The target is a micrococcal nuclease-like nuclease from Cyanophyceae.

Target sequence: MARILIFAGLSILLFSLQSPAWADLNAKVVSIGDGDTITVQQGNAKTTVRLACIDAAEMKQGNWGAQSKRQLQSFLPIGQTVRIRDVEKDKYGRLVGEIFVGNKSINLEMVNAGEAVVYRQYLSACPDNQRQYLNAERWAKAEKRGFWNQANPVMPWDFRHGKSTTTPRTQPQQQFPACVNSDCDCKDFSSREEAEAVFRAFPGDPFRLDGDRDGIPCESLR

Starting binder sequence: NKLEELEKIEKELEEIKEKYKKEFEEQMEEIDELYEILNKLKKLVGEDEEVNKLFEELKKIDDKEAEEYFKKKRLINKMLRKVEKLKKKV

The two are predicted to dock like this:
Amino acid sequence: MARILIFAGLSILLFSLQSPAWADLNAKVVSIGDGDTITVQQGNAKTTVRLACIDAAEMKQGNWGAQSKRQLQSFLPIGQTVRIRDVEKDKYGRLVGEIFVGNKSINLEMVNAGEAVVYRQYLSACPDNQRQYLNAERWAKAEKRGFWNQANPVMPWDFRHGKSTTTPRTQPQQQFPACVNSDCDCKDFSSREEAEAVFRAFPGDPFRLDGDRDGIPCESLR
Amino acid sequence: NKLEELEKIEKELEEIKEKYKKEFEEQMEEIDELYEILNKLKKLVGEDEEVNKLFEELKKIDDKEAEEYFKKKRLINKMLRKVEKLKKKV
Repeated sequence: MARILIFAGLSILLFSLQSPAWADLNAKVVSIGDGDTITVQQGNAKTTVRLACIDAAEMKQGNWGAQSKRQLQSFLPIGQTVRIRDVEKDKYGRLVGEIFVGNKSINLEMVNAGEAVVYRQYLSACPDNQRQYLNAERWAKAEKRGFWNQANPVMPWDFRHGKSTTTPRTQPQQQFPACVNSDCDCKDFSSREEAEAVFRAFPGDPFRLDGDRDGIPCESLR
Repeated sequence: NKLEELEKIEKELEEIKEKYKKEFEEQMEEIDELYEILNKLKKLVGEDEEVNKLFEELKKIDDKEAEEYFKKKRLINKMLRKVEKLKKKV
């Protein structure tokens, strides 16, 4: 029986010695916590993964956190096999990594959709894609995609630290009907303009506001 | 004739648009290099309040330059759409 423990210890040692610096993890998506955090399973082990290089709106940041989470759920259905480029573990044991489906970085796709912002001081964690992240964010912001469809976006890191509370808040903020938290129908909007704002803010038309798929939501509204 | 003048104007607008795009790409490459340098500094010193403030300052420059380019691009696109409408009336 002492030899079994020695072999288990040796296996741990061999595993540690065989982990390359760029080692990829293959795992299945178990849950989506928010727009930058998922739980995956590899064998019997569950691990929380923080998406490297990006930050998503907090769940308490109005509707923006929920919107970001829904976008990530669309990219990563439960049971989806992903490849995670292991960057580091944080002090809580979470992996901080870049998530791939095929050759597509899901972290980068969240920025392309405007549902995550770039964490510039952490871009070295995504060395192959650094400039792609920066350009994706510049374009998403210019096109007012997702999170960027608001007048004065508060960065998620500023929201977490309360720094945003010192700026003037006399400007109107983009407000969405409460239905965005469950299911919107065209009757939930008072105008086509309001429906178009929701349509633009939620990529993929999750509420099916554009039934004929011509790019014009709720055509019967004024 | 009016069509020839409109086509000349269209060509000039396209040339200016391309010039702005090239200038923007070069400017963004320079800003991207500064981010790479700041990340090297962060790797050397770890979490540092002054380095974090430099990231914030660079982001303000990045945002300002990108906004200026995209405003100009939108204006030129509006002008090109007007020229296209006028060409259809000739």

The site is a helical surface rich in basic residues (R131, R138, K141), with hydrophobic side chains among them (L134, W139, A142) and a loop carrying R120, Q121 and Y122 alongside. The binder, a 90-residue minibinder, faces it with two helices. All substitutions are in the binder, and every residue numbered above 90 is the target's. The structures and outcomes described here are computed, and none is measured.

## Design 1: R74I

Once R74I is made, the predicted interaction with the target is severely undermined. R74, on helix 2, only grazes target A142, and the variant cannot be placed reliably on the target. So slight a contact does not explain the loss.

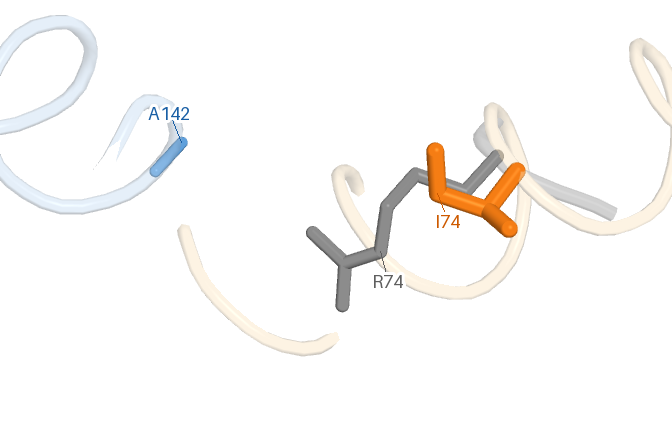
R74I near target A142, with the variant laid onto the earlier pose, the old side chain in gray, the new one in orange and target residues in blue. Throughout, dashed lines are the polar contacts of just the one model drawn; the description keeps to bonds found in a majority of the models.

## Design 2: E47L/A66G/R74K

The binder is modified through E47L/A66G/R74K, and its predicted affinity falls. Leucine cannot make the hydrogen bond from loop residue E47 to target Y122, and glycine at 66, beside target R138, may loosen helix 2. R74K keeps its charge. The pose is uncertain, and no single substitution can be blamed.

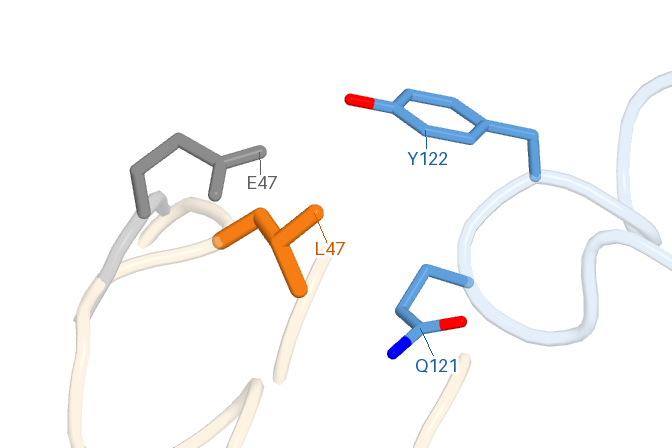
E47L with target Q121 and Y122.

## Design 3: Y35L/F55L/D62S

When Y35L/F55L/D62S is introduced, modelled binding is greatly weakened. All three original residues meet target R120: Y35 hydrogen-bonds to it, F55 lies against it, and D62 forms salt bridges with it and R138. No dependable pose emerges. Removing the aromatic rings and the negative charge together probably leaves R120 poorly held.

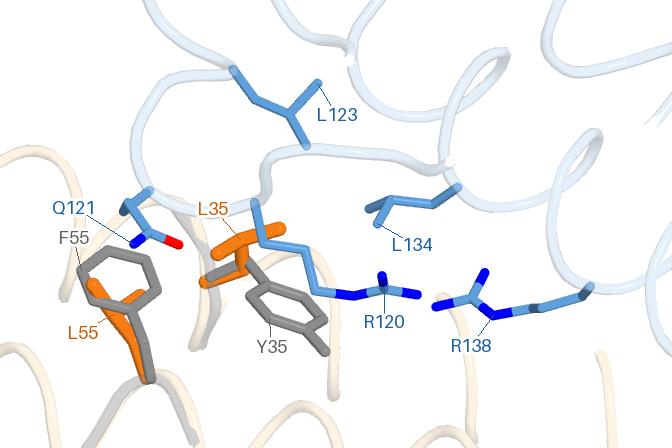
Y35L and F55L, laid onto the earlier pose, with target R120, Q121, L123, L134 and R138.

## Design 4: F55W

Modelling suggests that, upon F55W, the binder loses much of its affinity. F55, on helix 2, rests against target R120 and Q121, while the tryptophan variant finds no convincing placement. The larger ring may fit poorly against this loop.

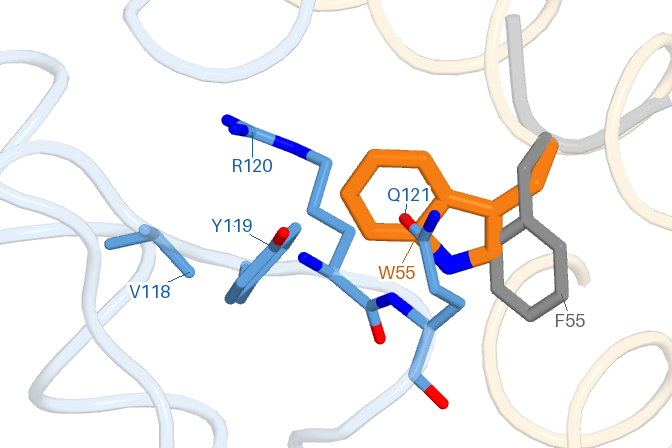
F55W, laid onto the earlier pose, with target V118, Y119, R120 and Q121.

## Design 5: D62E

From what the model says, D62E likely enhances binding. Either acid at this helix 2 position forms salt bridges with target R120 and R138. Glutamate is longer by a methylene group, which may let it reach the arginines with better geometry. This design becomes the running best.

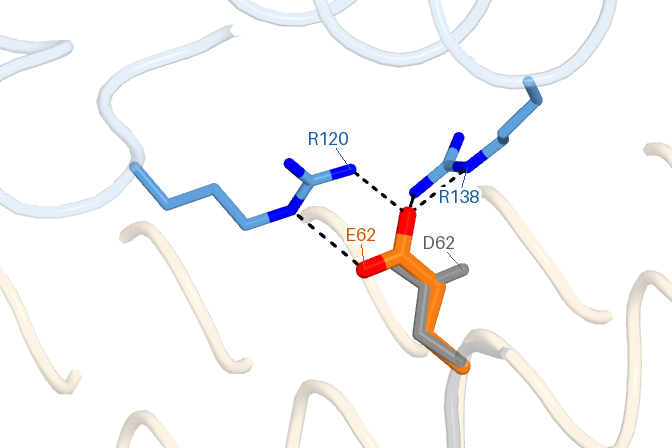
D62E with target R120 and R138, the old binder laid onto the new pose.

## Design 6: K64R

Once K64R is made, the predicted interaction stays about as it is in the running best. Neither lysine nor arginine at this helix 2 position keeps in contact with the target, and the charge is the same. K64 is retained.

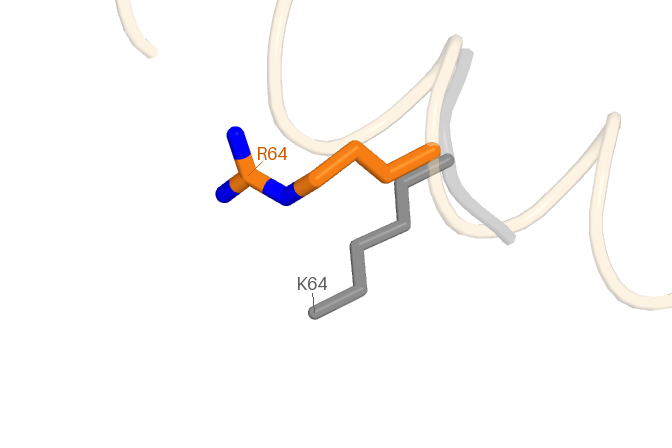
K64R, with no target residue close enough to be drawn.

## Design 7: M28D

With M28D, the binder's computed affinity falls sharply. M28, on helix 1, lies against target R138, and the variant has no trustworthy pose. An acid beside an arginine looks attractive, but aspartate may be too short to pair with it and costly to shield from water.

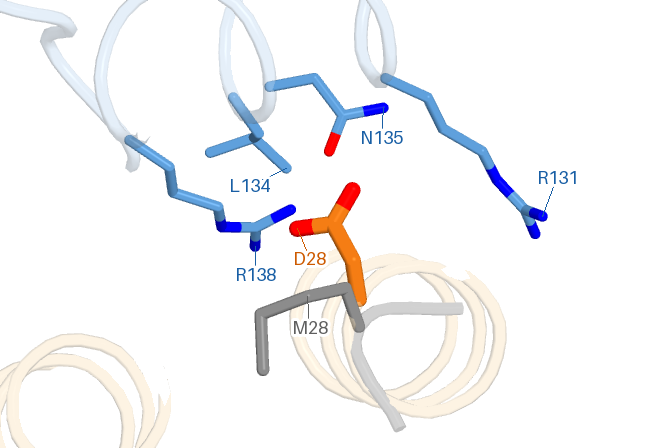
M28D, laid onto the earlier pose, with target R131, L134, N135 and R138.

## Design 8: Q27E/D32N/A66I

When Q27E/D32N/A66I is introduced into the running best, predicted binding is weakened. On helix 1, N32 trades the aspartate's salt bridge with target R138 for hydrogen bonds to N135 and R138. I66 reaches R138, while position 27 stays off the target. Binder K21 gains contact with target W139 as F70 loses it. The missing salt bridge may matter, but its effect is not isolated.

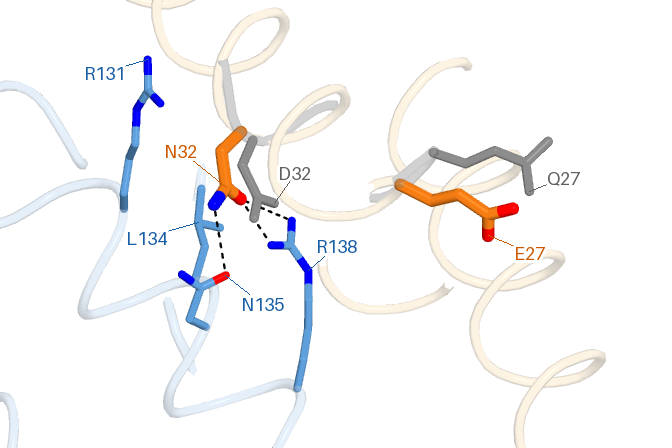
D32N and Q27E with target R131, L134, N135 and R138.

## Design 9: K59R/K73E/R81K

Modelling suggests that the binder loses affinity upon K59R/K73E/R81K, all on helix 2. K59 sits close to the like charges of target R120 and K141, and R59 stays positive while leaning on R120 and W157. E73 gives up a faint contact with W139, and position 81 makes none. These contacts offer no clear cause.

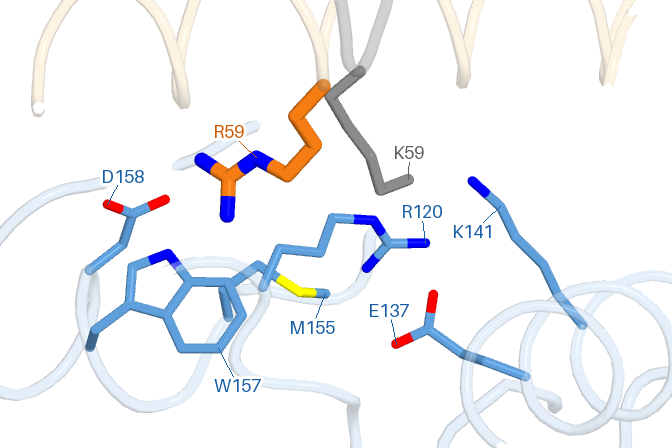
K59R with target R120, E137, K141, M155, W157 and D158.

## Design 10: M28G/D32N/K82R

According to the model, M28G/D32N/K82R likely enhances binding. G28 hardly reaches target R138, N32 hydrogen-bonds to N135 in place of the salt bridge to R138, and position 82 stays clear. The pose shifts: binder F24 settles against R138 and W139, K21 meets W139, and K59 leaves R120. Removing the methionine may let helix 1 sit closer, though the substitutions share the credit. All three are carried forward.

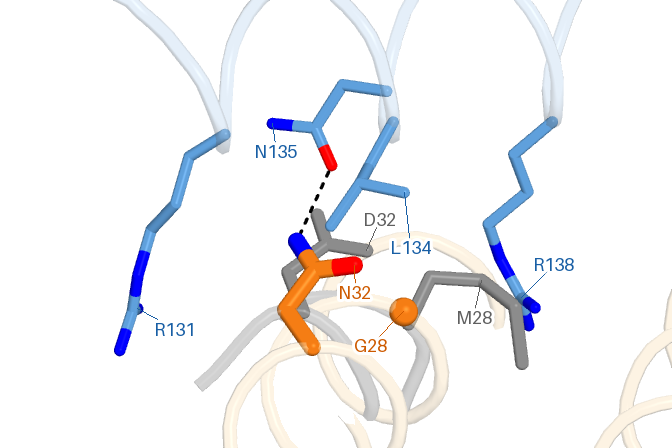
D32N and M28G with target R131, L134, N135 and R138.

## Design 11: A66I/R74I/K78R

Once A66I/R74I/K78R is made, the predicted interaction is essentially preserved, although the pose shifts. I66 adds target R138 to the alanine's contacts with K141 and A142. Further along helix 2, I74 exchanges a salt bridge with target E196 for contact with S182, P206 and F207, while R78 approaches D183 and the like charge of R208. Gains and losses may cancel. Design 10 remains the running best.

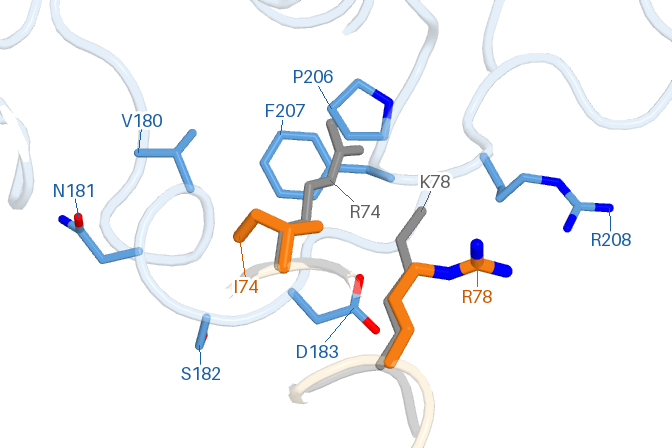
R74I and K78R with target S182, D183, P206, F207 and R208, the old binder laid onto the new pose.

## Design 12: K59E/A66I/R81K

The binder is modified through K59E/A66I/R81K, and its predicted affinity rises. E59 only brushes target R120, but it removes a positive charge from beside K141. I66 spans R138, K141 and A142, binder Y69 gains contact with A142, and position 81 loses a salt bridge to target E219. Less repulsion and fuller packing are plausible causes, though A66I has brought no gain in other combinations. This becomes the running best.

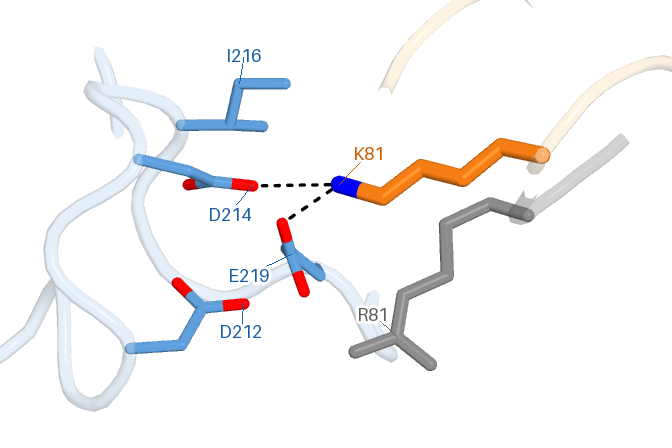
R81K with target D212, D214, I216 and E219.

## Design 13: G28A/K42I/I66G

When G28A/K42I/I66G is introduced, modelled binding is much weakened. G66 gives up the isoleucine's contacts with target R138, K141 and A142, and I42 loses a light touch on Q121. A28 presses on R138, while binder F24 loses its backbone hydrogen bond to that residue. A gap at 66 and crowding at 28 could each contribute.

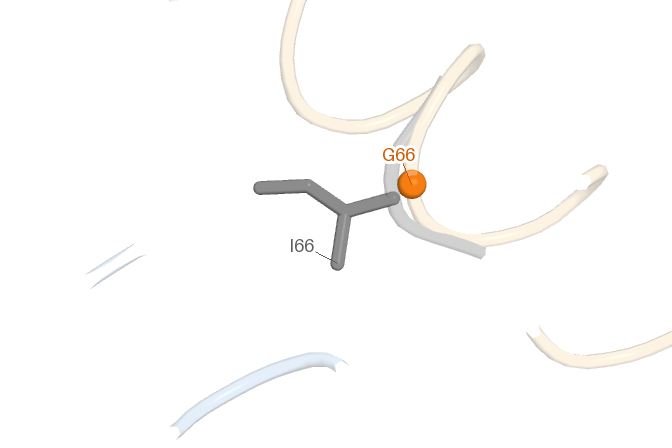
I66G, the old binder laid onto the new pose, with no target residue close enough to be drawn.

## Design 14: E47D/K71Y/R74I

Modelling suggests that, upon E47D/K71Y/R74I, the binder retains its affinity. D47 skims target Y122. Y71 and I74 replace residues that make no lasting contact, and they reach target F202, P206 and F207, with a hydrogen bond from Y71 to the P203 backbone. This extra surface outside the main site brings no net predicted benefit, and the substitutions are not kept.

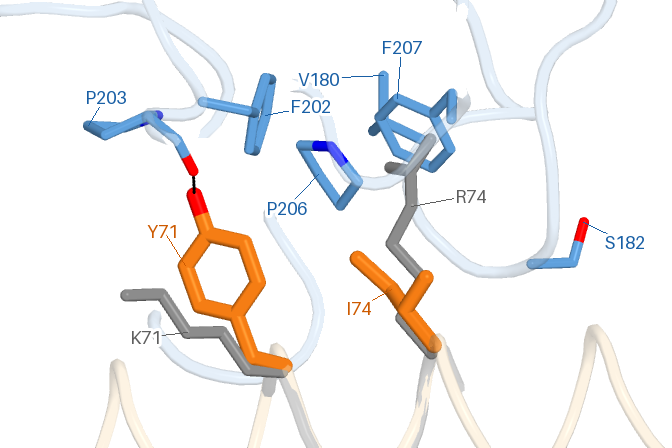
R74I and K71Y with target F202, P203, P206 and F207, the old binder laid onto the new pose.

## Design 15: I31F/E36D/D63G

From what the model says, I31F/E36D/D63G likely has little effect on binding. F31 is as marginal to target R138 as isoleucine is, and D36 keeps the salt bridge to R131. G63 loses the salt bridge to K141, which suggests that this pairing is dispensable or compensated here. Design 12 stays the running best.

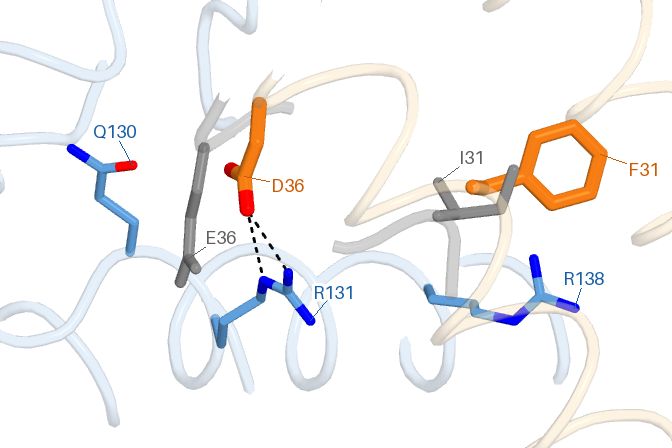
E36D and I31F with target Q130, R131 and R138.

## Design 16: E33R/F55W/N77E

Once E33R/F55W/N77E is made, the predicted interaction is undermined. R33 puts a positive charge beside target R131, W55 keeps contact with R120 but loses Q121, and position 77 stays off the target. Binder N39 also loses its hydrogen bonds to the backbone of R120 and L123. Repulsion may play a part, as may the poor tryptophan fit inferred from design 4.

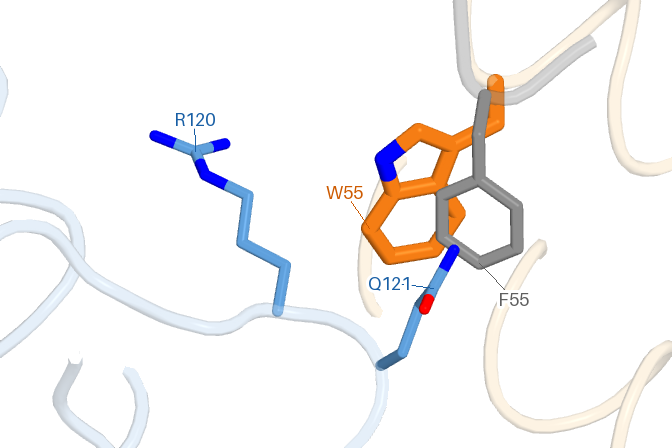
F55W with target R120 and Q121.

## Design 17: Q27A/E47F/E62L

With Q27A/E47F/E62L, the binder's computed affinity falls steeply. L62 still touches target R138 but cannot form the salt bridges to it and R120, and a new one from E59 to R120 does not make up the loss. A27 drops a faint contact with R138, and F47 makes none. The missing charge at 62 is the likeliest cause, though it is not tested alone.

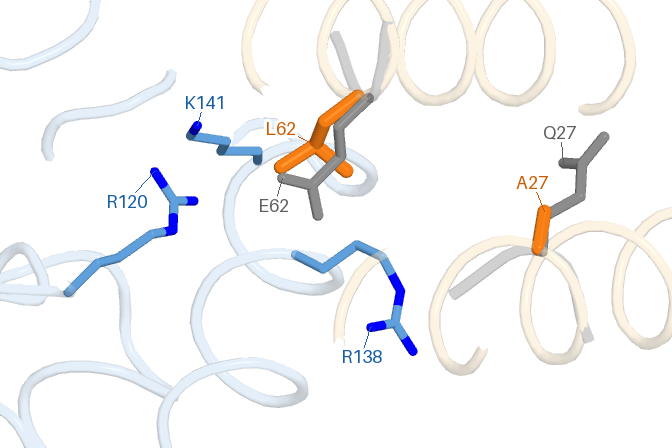
E62L and Q27A with target R120, R138 and K141, the old binder laid onto the new pose.

## The resulting binder

The overall best is design 12, which carries M28G/D32N/K59E/D62E/A66I/R81K/K82R. It is predicted to bind far better than the starting design, and its modelled interface is confident.

Final sequence: NKLEELEKIEKELEEIKEKYKKEFEEQGEEINELYEILNKLKKLVGEDEEVNKLFEELEKIEDKEIEEYFKKKRLINKMLKRVEKLKKKV

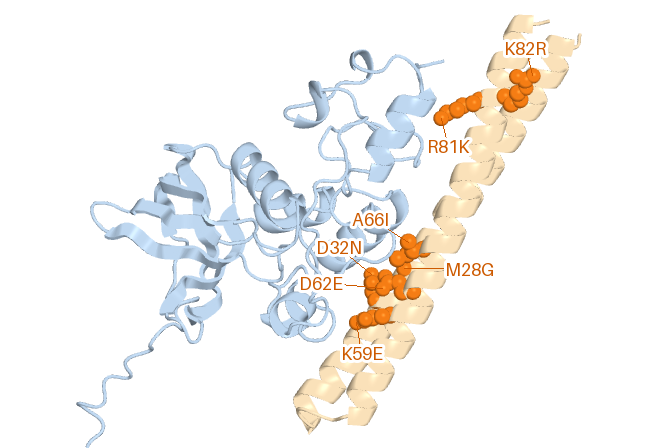
The whole final complex, with the target in pale blue, the binder in pale orange and side chains that differ from the start as orange spheres.

## What the target wants

The predictions favor a binder that meets the target's arginines with well-placed acids. The clearest case is glutamate at 62, between R120 and R138, the only gain traced to a single substitution. Binder E65 also pairs with R138, and E29 and E36 with R131. Aspartate appears to serve at 36, and the acid at 63 seems less important.

Around these charges, the predictions favor close, shape-matched packing. Phenylalanine at 55 and Y35 lie against R120, while N39 hydrogen-bonds to the nearby target backbone. F24 covers R138, W139 and A142, and isoleucine at 66 spans R138, K141 and A142. Glycine at 28 and asparagine at 32, facing N135, are favored too, although they and I66 are supported only in combinations.

The predictions argue against tryptophan at 55 and aspartate at 28. Less directly, they disfavor an uncharged residue at 62, glycine at 66, and positive charge at 33 or 59, beside the target's basic residues. Extending hydrophobic contact toward target F202, P206 and F207 brings no net predicted gain.